Biochemist: The target is a YdhG-like domain-containing protein from Intrasporangiaceae, possibly just one domain: MAMPKFESVAEYDAHCSVEGRAALGVIRSLTAQLVKDPEERLSYGIPTLFVGGKRIVHMAAWAEHLALYPVPPSPPDDPGLASNLEPYVKGKGTLYFPYAAGLPTAVLERVLRAHLIRAGQWPA

The starting nanobody is: DVQLVESGGGLVQPGGSLRLSCAASESTISTYVMAWYRQGPGEQRELVAVILTYGLASYADSVKGRFTISRDNAKNMVYLLMSNLRPEDTAVYYCNRRTGSPWGQGTQVTVSS

Backbone model:
């Protein structure tokens, strides 16, 4: 069955499992430590973070995993990021984090920073 | 609230070096992204360097290659090693969590020819 179309991030969150909401919470908390005043709204039907008007990352809480889209390029000062992301890559553009494995916060922090760098919003 | 106290500032000649310290007295800082900021006379406070929770550092273009941010989580300390200092580095320097604590008193760095 296709996911319902939601009108807001709050509505999306209300239809997430407890695990899914907690996973989105981890991403929101990490982002809030990295930049001031991140914005969040739906884009392509899923929660999406913006900083300075720039799209940073799409995130989705699925039944058993958190997904982040797209896979960021490795920044010049974090060249090992790509190899550290290999266990989480699905297909060509998805980072896949099963809830049962516990979210790898160090890796997620690096992913968010990499997206901020790509978008010209780091160290802002 | 985390209480942060900056120290190590002073008067230094151009080309000189200083090491700033930021002490946290109440709680571990291992779960926080930490940063150094500076504010020159009549200027807005600007970000200088950031250190992620696991030690990865980022720098403003104006200081890249001259400044090094580091942390010692066991001592609740963050440091800024400043090398090859220039008159335009003159400012009050502050440490803080990247996104939200009251500012401390800061420590004055004066680079004078």
């Amino acid at each position: 069955m296709a996911m319902p179309k939601f009108e807001s991030v709050a509505e999306y969150d209300a239809h997430c499992s407890v695990e899914g909401r907690a996973a989105l919470g981890v991403i929101r908390s990490l982002t809030a430590q990295l930049v001031k005043d991140p914005e969040e709204r739906l884009s392509y039907g899923i929660p999406t973070l913006f900083v300075g008007g720039k799209r940073i990352v799409h995130m989705a809480a699925w039944a058993e995993h958190l997904a982040l889209y797209p896979v960021p390029p490795s920044p010049p000062d974090d060249p090992g990021l790509a190899s550290n992301l290999e266990p989480y890559v699905k297909g060509k553009g998805t980072l896949y984090f099963p809830y049962a494995a516990g979210l790898p916060t160090a890796v997620l922090e690096r992913v968010l920073r990499a997206h901020l760098i790509r978008a010209g919003q780091w160290p802002a | 609230d985390v209480q942060l106290v900056e120290s190590g500032g002073g008067l230094v000649q151009p080309g000189g070096s200083l090491r700033l310290s930021c002490a946290a007295s109440e709680s571990t800082i291992s779960t926080y992204v930490m940063a150094w900021y500076r504010q020159g006379p009549g200027e807005q406070r600007e970000l200088v360097a950031v250190i992620l929770t696991y030690g990865l550092a980022s720098y403003a273009d104006s200081v890249k290659g001259r400044f090094t941010i580091s942390r010692d989580n066991a001592k609740n300390m963050v440091y800024l090693l400043m090398s090859n200092l220039r008159p335009e580095d003159t400012a009050v320097y502050y440490c803080n969590r990247r996104t939200g604590s009251p500012w401390g008193q800061g420590t004055q760095v004066t680079v004078s020819s």

Where does it sit?

Structural biologist: All structures and binding outcomes here are computational estimates, and none has been measured. Numbering runs sequentially along each chain, without an antibody scheme. The nanobody's CDR1 and CDR3 meet the target's helix around Gln33 and Leu34. CDR2 reaches helical Ala106, Glu109 and Arg113, plus loop residues Asp78 and Trp122, while framework Leu47 touches the target's Pro123.

Biochemist: With that as the baseline, what do Y32M, Y54Q and R98S do, one in each CDR?

Structural biologist: The design is predicted to bind more weakly. In the baseline, Tyr32 grazes the target's Gln33, Tyr54 rests on Ala106, and Arg98 lies against Gln33 and Leu34, hydrogen-bonding to the backbone of Leu34 and Pro123. Serine probably cannot span that space, but the variant has no reliable pose to check.

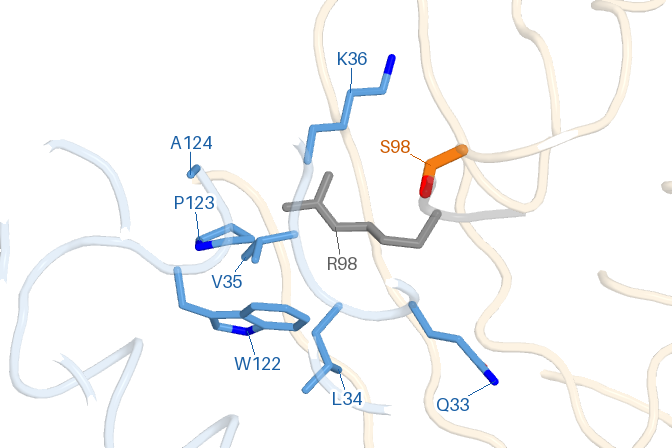
R98S overlaid on the earlier pose near Leu34 and Pro123, with the old side chain gray, the new one orange and target residues blue. Here and below, any dashes link polar atoms that lie close in one sampled model; the text goes by what most predictions agree on, which may be fewer bonds.

Biochemist: What about V33A in CDR1 with L52F in CDR2?

Structural biologist: That pair is expected to hurt. The binder's Val33 contacts the target's Gln33 and Leu34, and Leu52 fits among Glu109, Arg113 and Trp122. Alanine might leave a gap and phenylalanine might crowd its neighbors, though the new placement is uncertain. The starting design stays.

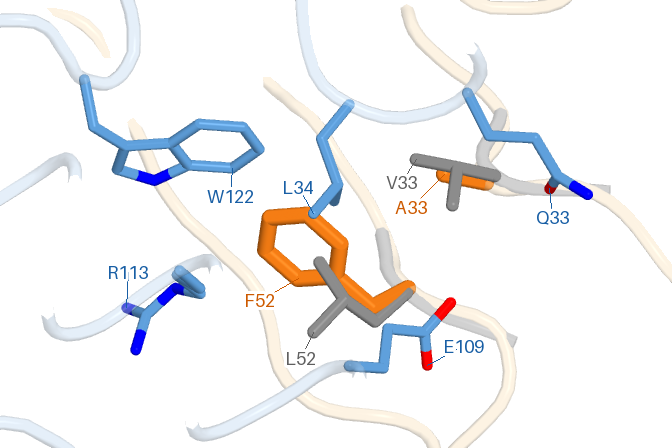
L52F and V33A overlaid on the earlier pose near Gln33, Leu34, Glu109 and Trp122.

Biochemist: And Y54L, L56Y and R98I?

Structural biologist: This design is predicted to bind much more tightly and becomes the baseline. Leu54 keeps the target's Ala106, adds Thr105, and hydrogen-bonds through its backbone to Glu109. Where Leu56 only touched Asp78 and Arg113, Tyr56 lies against Asp78 and Arg110 and hydrogen-bonds to Asp78 and the Asp77 backbone. Ile98 gives up arginine's hydrogen bonds to nestle against Leu34, Trp122 and Pro123, a nonpolar patch that plausibly suits it.

Elsewhere, the binder's Arg97 gains a hydrogen bond to Gln33, Val33 loses its backbone bond there, and Ser58 leaves Trp122. No single swap can take the credit.

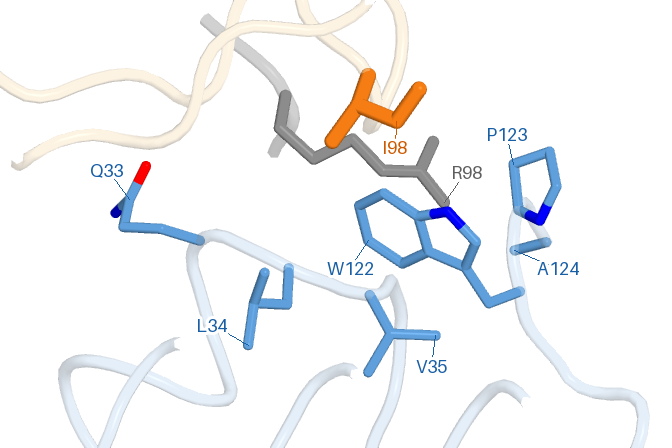
R98I beside the target's Leu34, Trp122 and Pro123.

Biochemist: From there, how do L52F and I98R fare?

Structural biologist: They are predicted to impair binding severely, with no dependable pose. Leu52 now touches the target's Glu109 and Arg113, where a rigid ring may fit poorly. Arginine at 98 returns a charge to the nonpolar patch, although the starting design accommodated it. Either swap could be responsible.

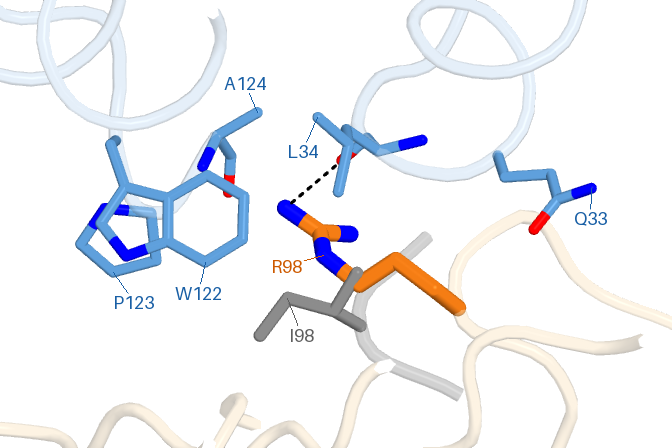
I98R beside the target's Leu34, Trp122 and Pro123.

Biochemist: Suppose the swaps are L54Y, Y56L and I98Y.

Structural biologist: Much weaker binding is predicted. Positions 54 and 56 revert, removing the leucine beside the target's Thr105 and the hydroxyl near Asp78. Tyrosine at 98 may also be too large for isoleucine's place, but no clear pose emerges to confirm it.

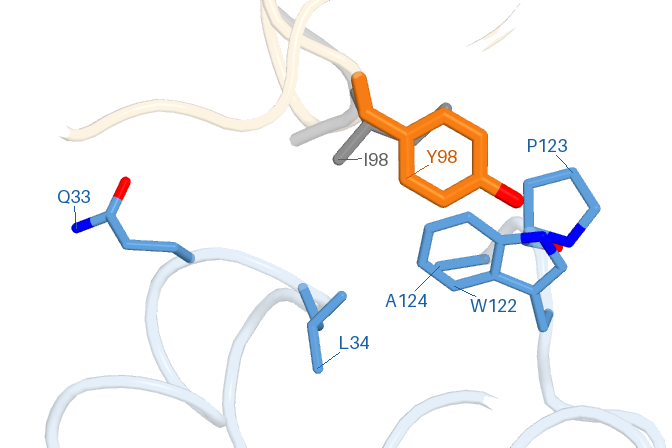
I98Y overlaid on the earlier pose near Leu34, Trp122 and Pro123.

Biochemist: What happens with V33Y, Y56S and S58D?

Structural biologist: They are expected to hurt badly, and the placement is unresolved. Tyrosine adds bulk where Val33 meets the target's Gln33 and Leu34, while serine has little of Tyr56's reach. Ser58 touches the target's Asp77, so aspartate there could bring like charges together.

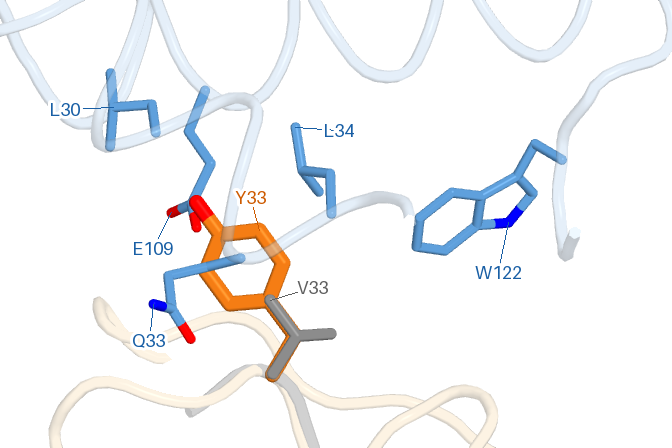
V33Y overlaid on the earlier pose near Leu30, Gln33 and Leu34.

Biochemist: And Y56S paired with Y32I?

Structural biologist: Again, the design is predicted to bind far more weakly, without a trustworthy pose. Serine keeps a hydroxyl, but presumably cannot replace a ring lying against the target's Asp78 and Arg110. Isoleucine also removes the Tyr32 ring from Gln33, so the blame may be shared.

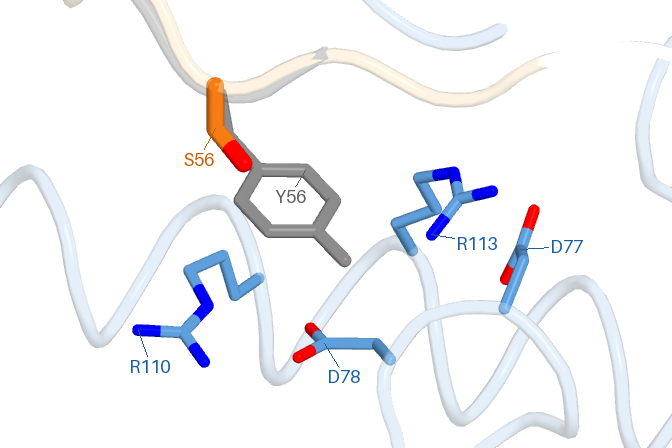
Y56S overlaid on the earlier pose near Asp77, Asp78 and Arg110.

Biochemist: What do V50T and S58V do in CDR2?

Structural biologist: They are predicted to improve binding greatly, and both carry forward into a new baseline. Thr50, similar in shape to valine, keeps the contact with the target's Trp122. Val58 retains serine's contact with Asp77 and adds Arg113, perhaps because its branched side chain covers more surface. Nearby, Tyr56 trades its hydrogen bond to the Asp77 backbone for one to Arg110. The two swaps' contributions cannot be separated.

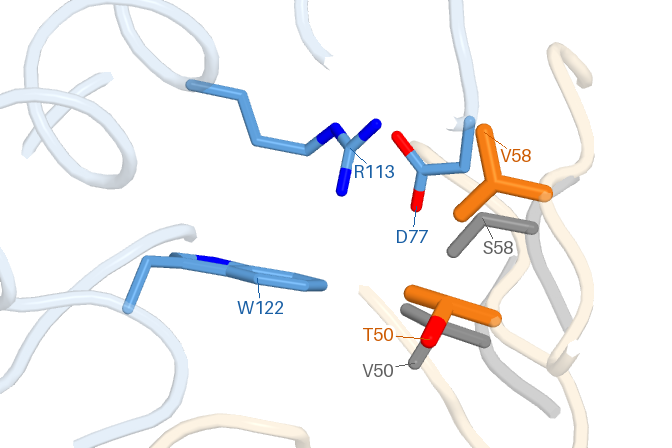
S58V and V50T beside the target's Asp77, Arg113 and Trp122.

Biochemist: On that baseline, what about T50M, Y56N and T99R?

Structural biologist: A large loss of binding is predicted, with no credible pose. Thr50 rests on the target's Trp122 and CDR3's Thr99 on Val35, and both give way to much longer side chains. Arginine might also be repelled by the target's Lys36. Asparagine can hydrogen-bond, but probably cannot link Asp78 and Arg110 as Tyr56 does.

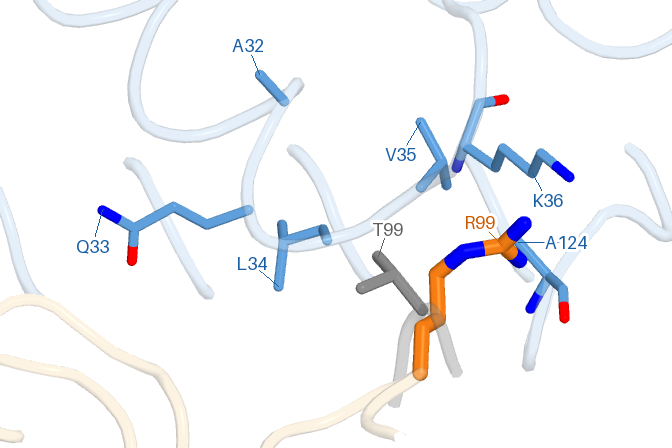
T99R beside the target's Ala32, Val35 and Lys36.

Biochemist: How about T53S, L54A and Y56D, all in CDR2?

Structural biologist: These are expected to hurt considerably. Thr53 touches the target's Gln33 and hydrogen-bonds to Glu109 through side chain and backbone. Serine keeps the hydroxyl but drops a methyl, alanine offers less to Thr105 and Ala106, and aspartate puts negative charge near Asp78. Lost surface and repulsion are plausible causes, though the pose is uncertain.

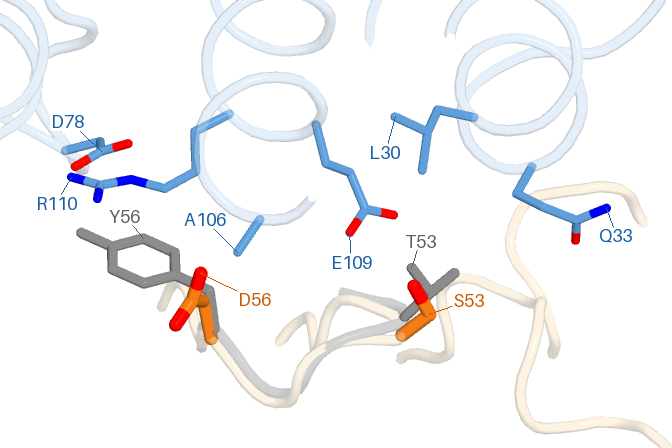
Y56D and T53S overlaid on the earlier pose near Asp78, Glu109 and Arg110.

Biochemist: And V33A, T53I and V58S?

Structural biologist: The design is predicted to bind much more weakly. Ile53 keeps the backbone hydrogen bond to the target's Glu109 but lacks threonine's side-chain bond. Ala33 only brushes Gln33 and Leu34. Ser58 hydrogen-bonds to Arg113 in place of valine's packing, and Tyr56 shifts its bond from Arg110 back to the Asp77 backbone. Leu52 regains Trp122, but the gains apparently fall short.

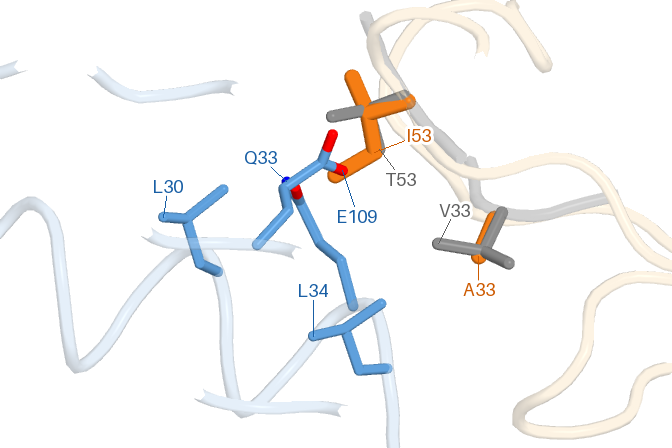
T53I and V33A beside the target's Gln33, Leu34 and Glu109.

Biochemist: What comes of V33P, T50S and T99V?

Structural biologist: They are predicted to impair binding sharply. The original residues touch the target's Gln33, Trp122 and Val35, respectively. Proline removes a backbone NH and could distort CDR1, serine loses a methyl, and valine loses a hydroxyl. Without a reliable pose, the cause remains open.

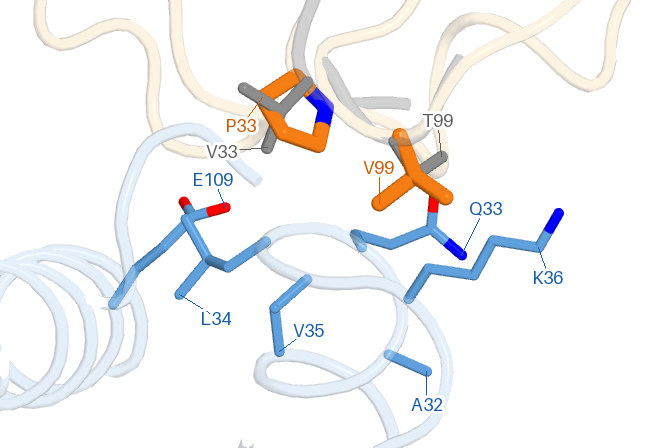
T99V and V33P overlaid on the earlier pose near Gln33, Leu34 and Val35.

Biochemist: Take V33S, L54Y and Y56I.

Structural biologist: Binding is predicted to be far weaker, and the nanobody has no convincing placement. Serine offers the target's Gln33 less surface than valine, and tyrosine may fit Thr105 and Ala106 less well than leucine. Isoleucine's side chain cannot make Tyr56's hydrogen bonds to Asp78 and Arg110.

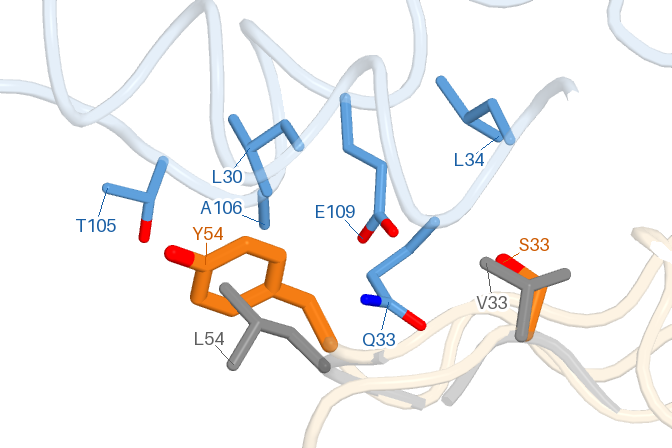
L54Y and V33S overlaid on the earlier pose near Gln33, Thr105 and Ala106.

Biochemist: What about introducing charges with Y56E and V58R?

Structural biologist: That is expected to hurt a great deal. On paper, Glu56 could pair with the target's Arg110, and Arg58 with Asp77. But Tyr56 also contacts Asp78, and Val58 also contacts Arg113, so each new charge may meet its like. The pose is too uncertain to tell.

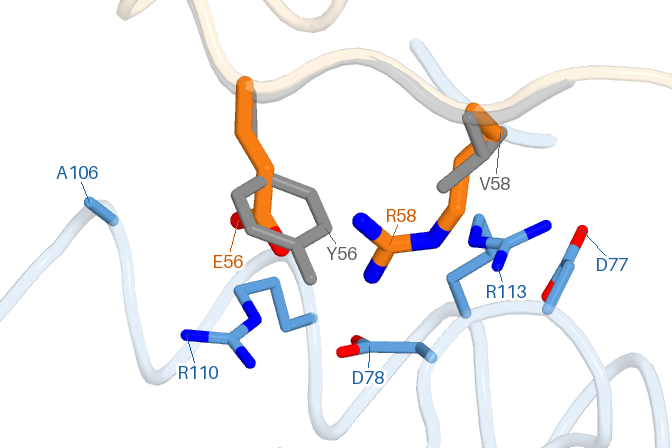
V58R and Y56E overlaid on the earlier pose near Asp77, Asp78, Arg110 and Arg113.

Biochemist: How do T31K, Y56L and V58S compare?

Structural biologist: The prediction is much weaker binding. CDR1's Lys31 skims the target's Gln33, just as threonine does. Leu56 still touches Asp78 but loses tyrosine's hydrogen bonds and its Arg110 contact. Ser58 makes only glancing contacts where valine rested on Asp77 and Arg113, and Leu54 loses Thr105. This suggests a loosening across CDR2.

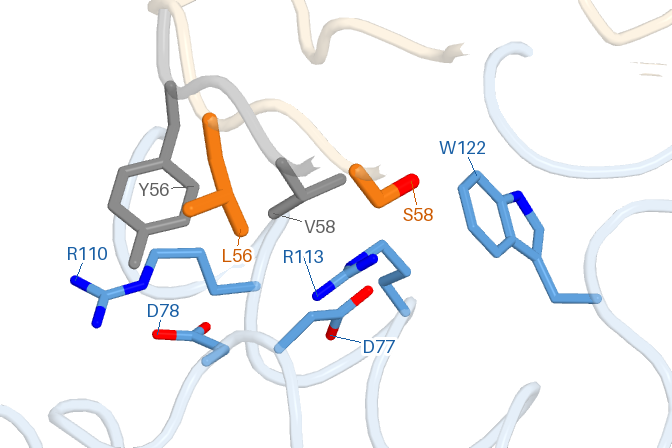
Y56L and V58S beside the target's Asp77, Asp78, Arg110 and Arg113.

Biochemist: And Y32I with T53M?

Structural biologist: Together they are predicted to impair binding substantially. Ile32 hardly reaches the target's Gln33, which tyrosine contacts well. Met53 reaches Leu30 and keeps the backbone bond to Glu109, but loses Gln33 and the side-chain hydrogen bond. Tyr56 also loses its bond to Arg110. As with Ile53, the missing hydroxyl may matter.

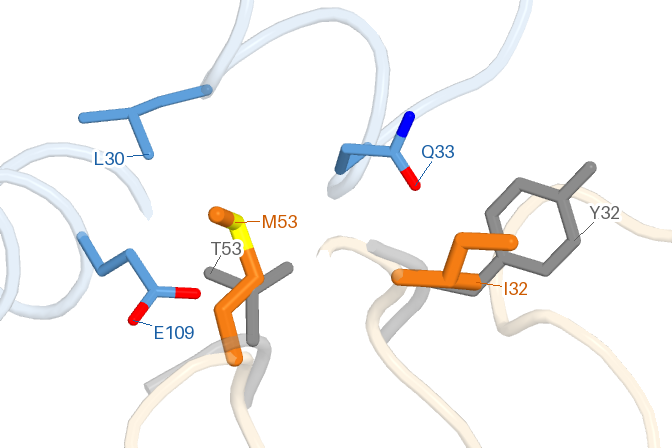
T53M and Y32I beside the target's Leu30, Gln33 and Glu109.

Biochemist: Which design comes out best overall?

Structural biologist: The one carrying V50T, Y54L, L56Y, S58V and R98I. It has a confidently modelled interface and is predicted to bind far more tightly than the start: DVQLVESGGGLVQPGGSLRLSCAASESTISTYVMAWYRQGPGEQRELVATILTLGYAVYADSVKGRFTISRDNAKNMVYLLMSNLRPEDTAVYYCNRITGSPWGQGTQVTVSS

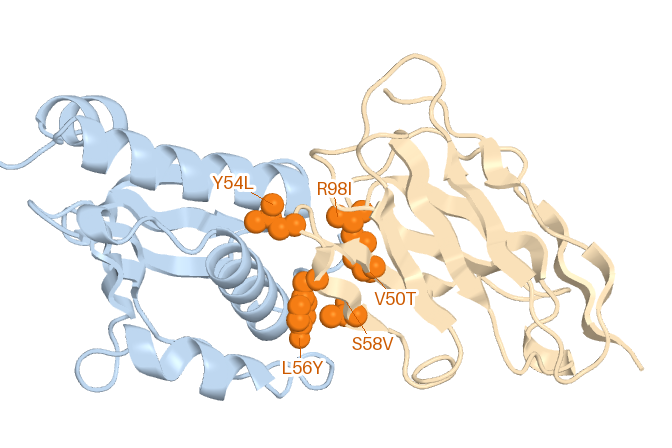
The final complex, with the target pale blue, the binder pale orange and side chains that differ from the start as orange spheres.

Biochemist: So what does this target want from a binder?

Structural biologist: The predictions favor a closely fitted CDR2: tyrosine at 56 bridging the target's Asp78 and Arg110, threonine at 53 hydrogen-bonding to Glu109, leucine at 52 against Glu109, leucine at 54 on Thr105 and Ala106, and valine at 58 against Asp77 and Arg113. Around the target's Leu34, Trp122 and Pro123, they favor nonpolar isoleucine at 98, supported by the binder's Thr50 and Leu47. The binder's Tyr32 and Val33 cover Gln33, and Thr99 covers Val35.

They disfavor replacing Tyr56, removing the hydroxyl at 53, adding charge at 56 or 58, shrinking Val33, and putting aromatic rings at 52, 54 or 98. Since every design combines swaps, these preferences are inferences from combinations, with no position tested alone.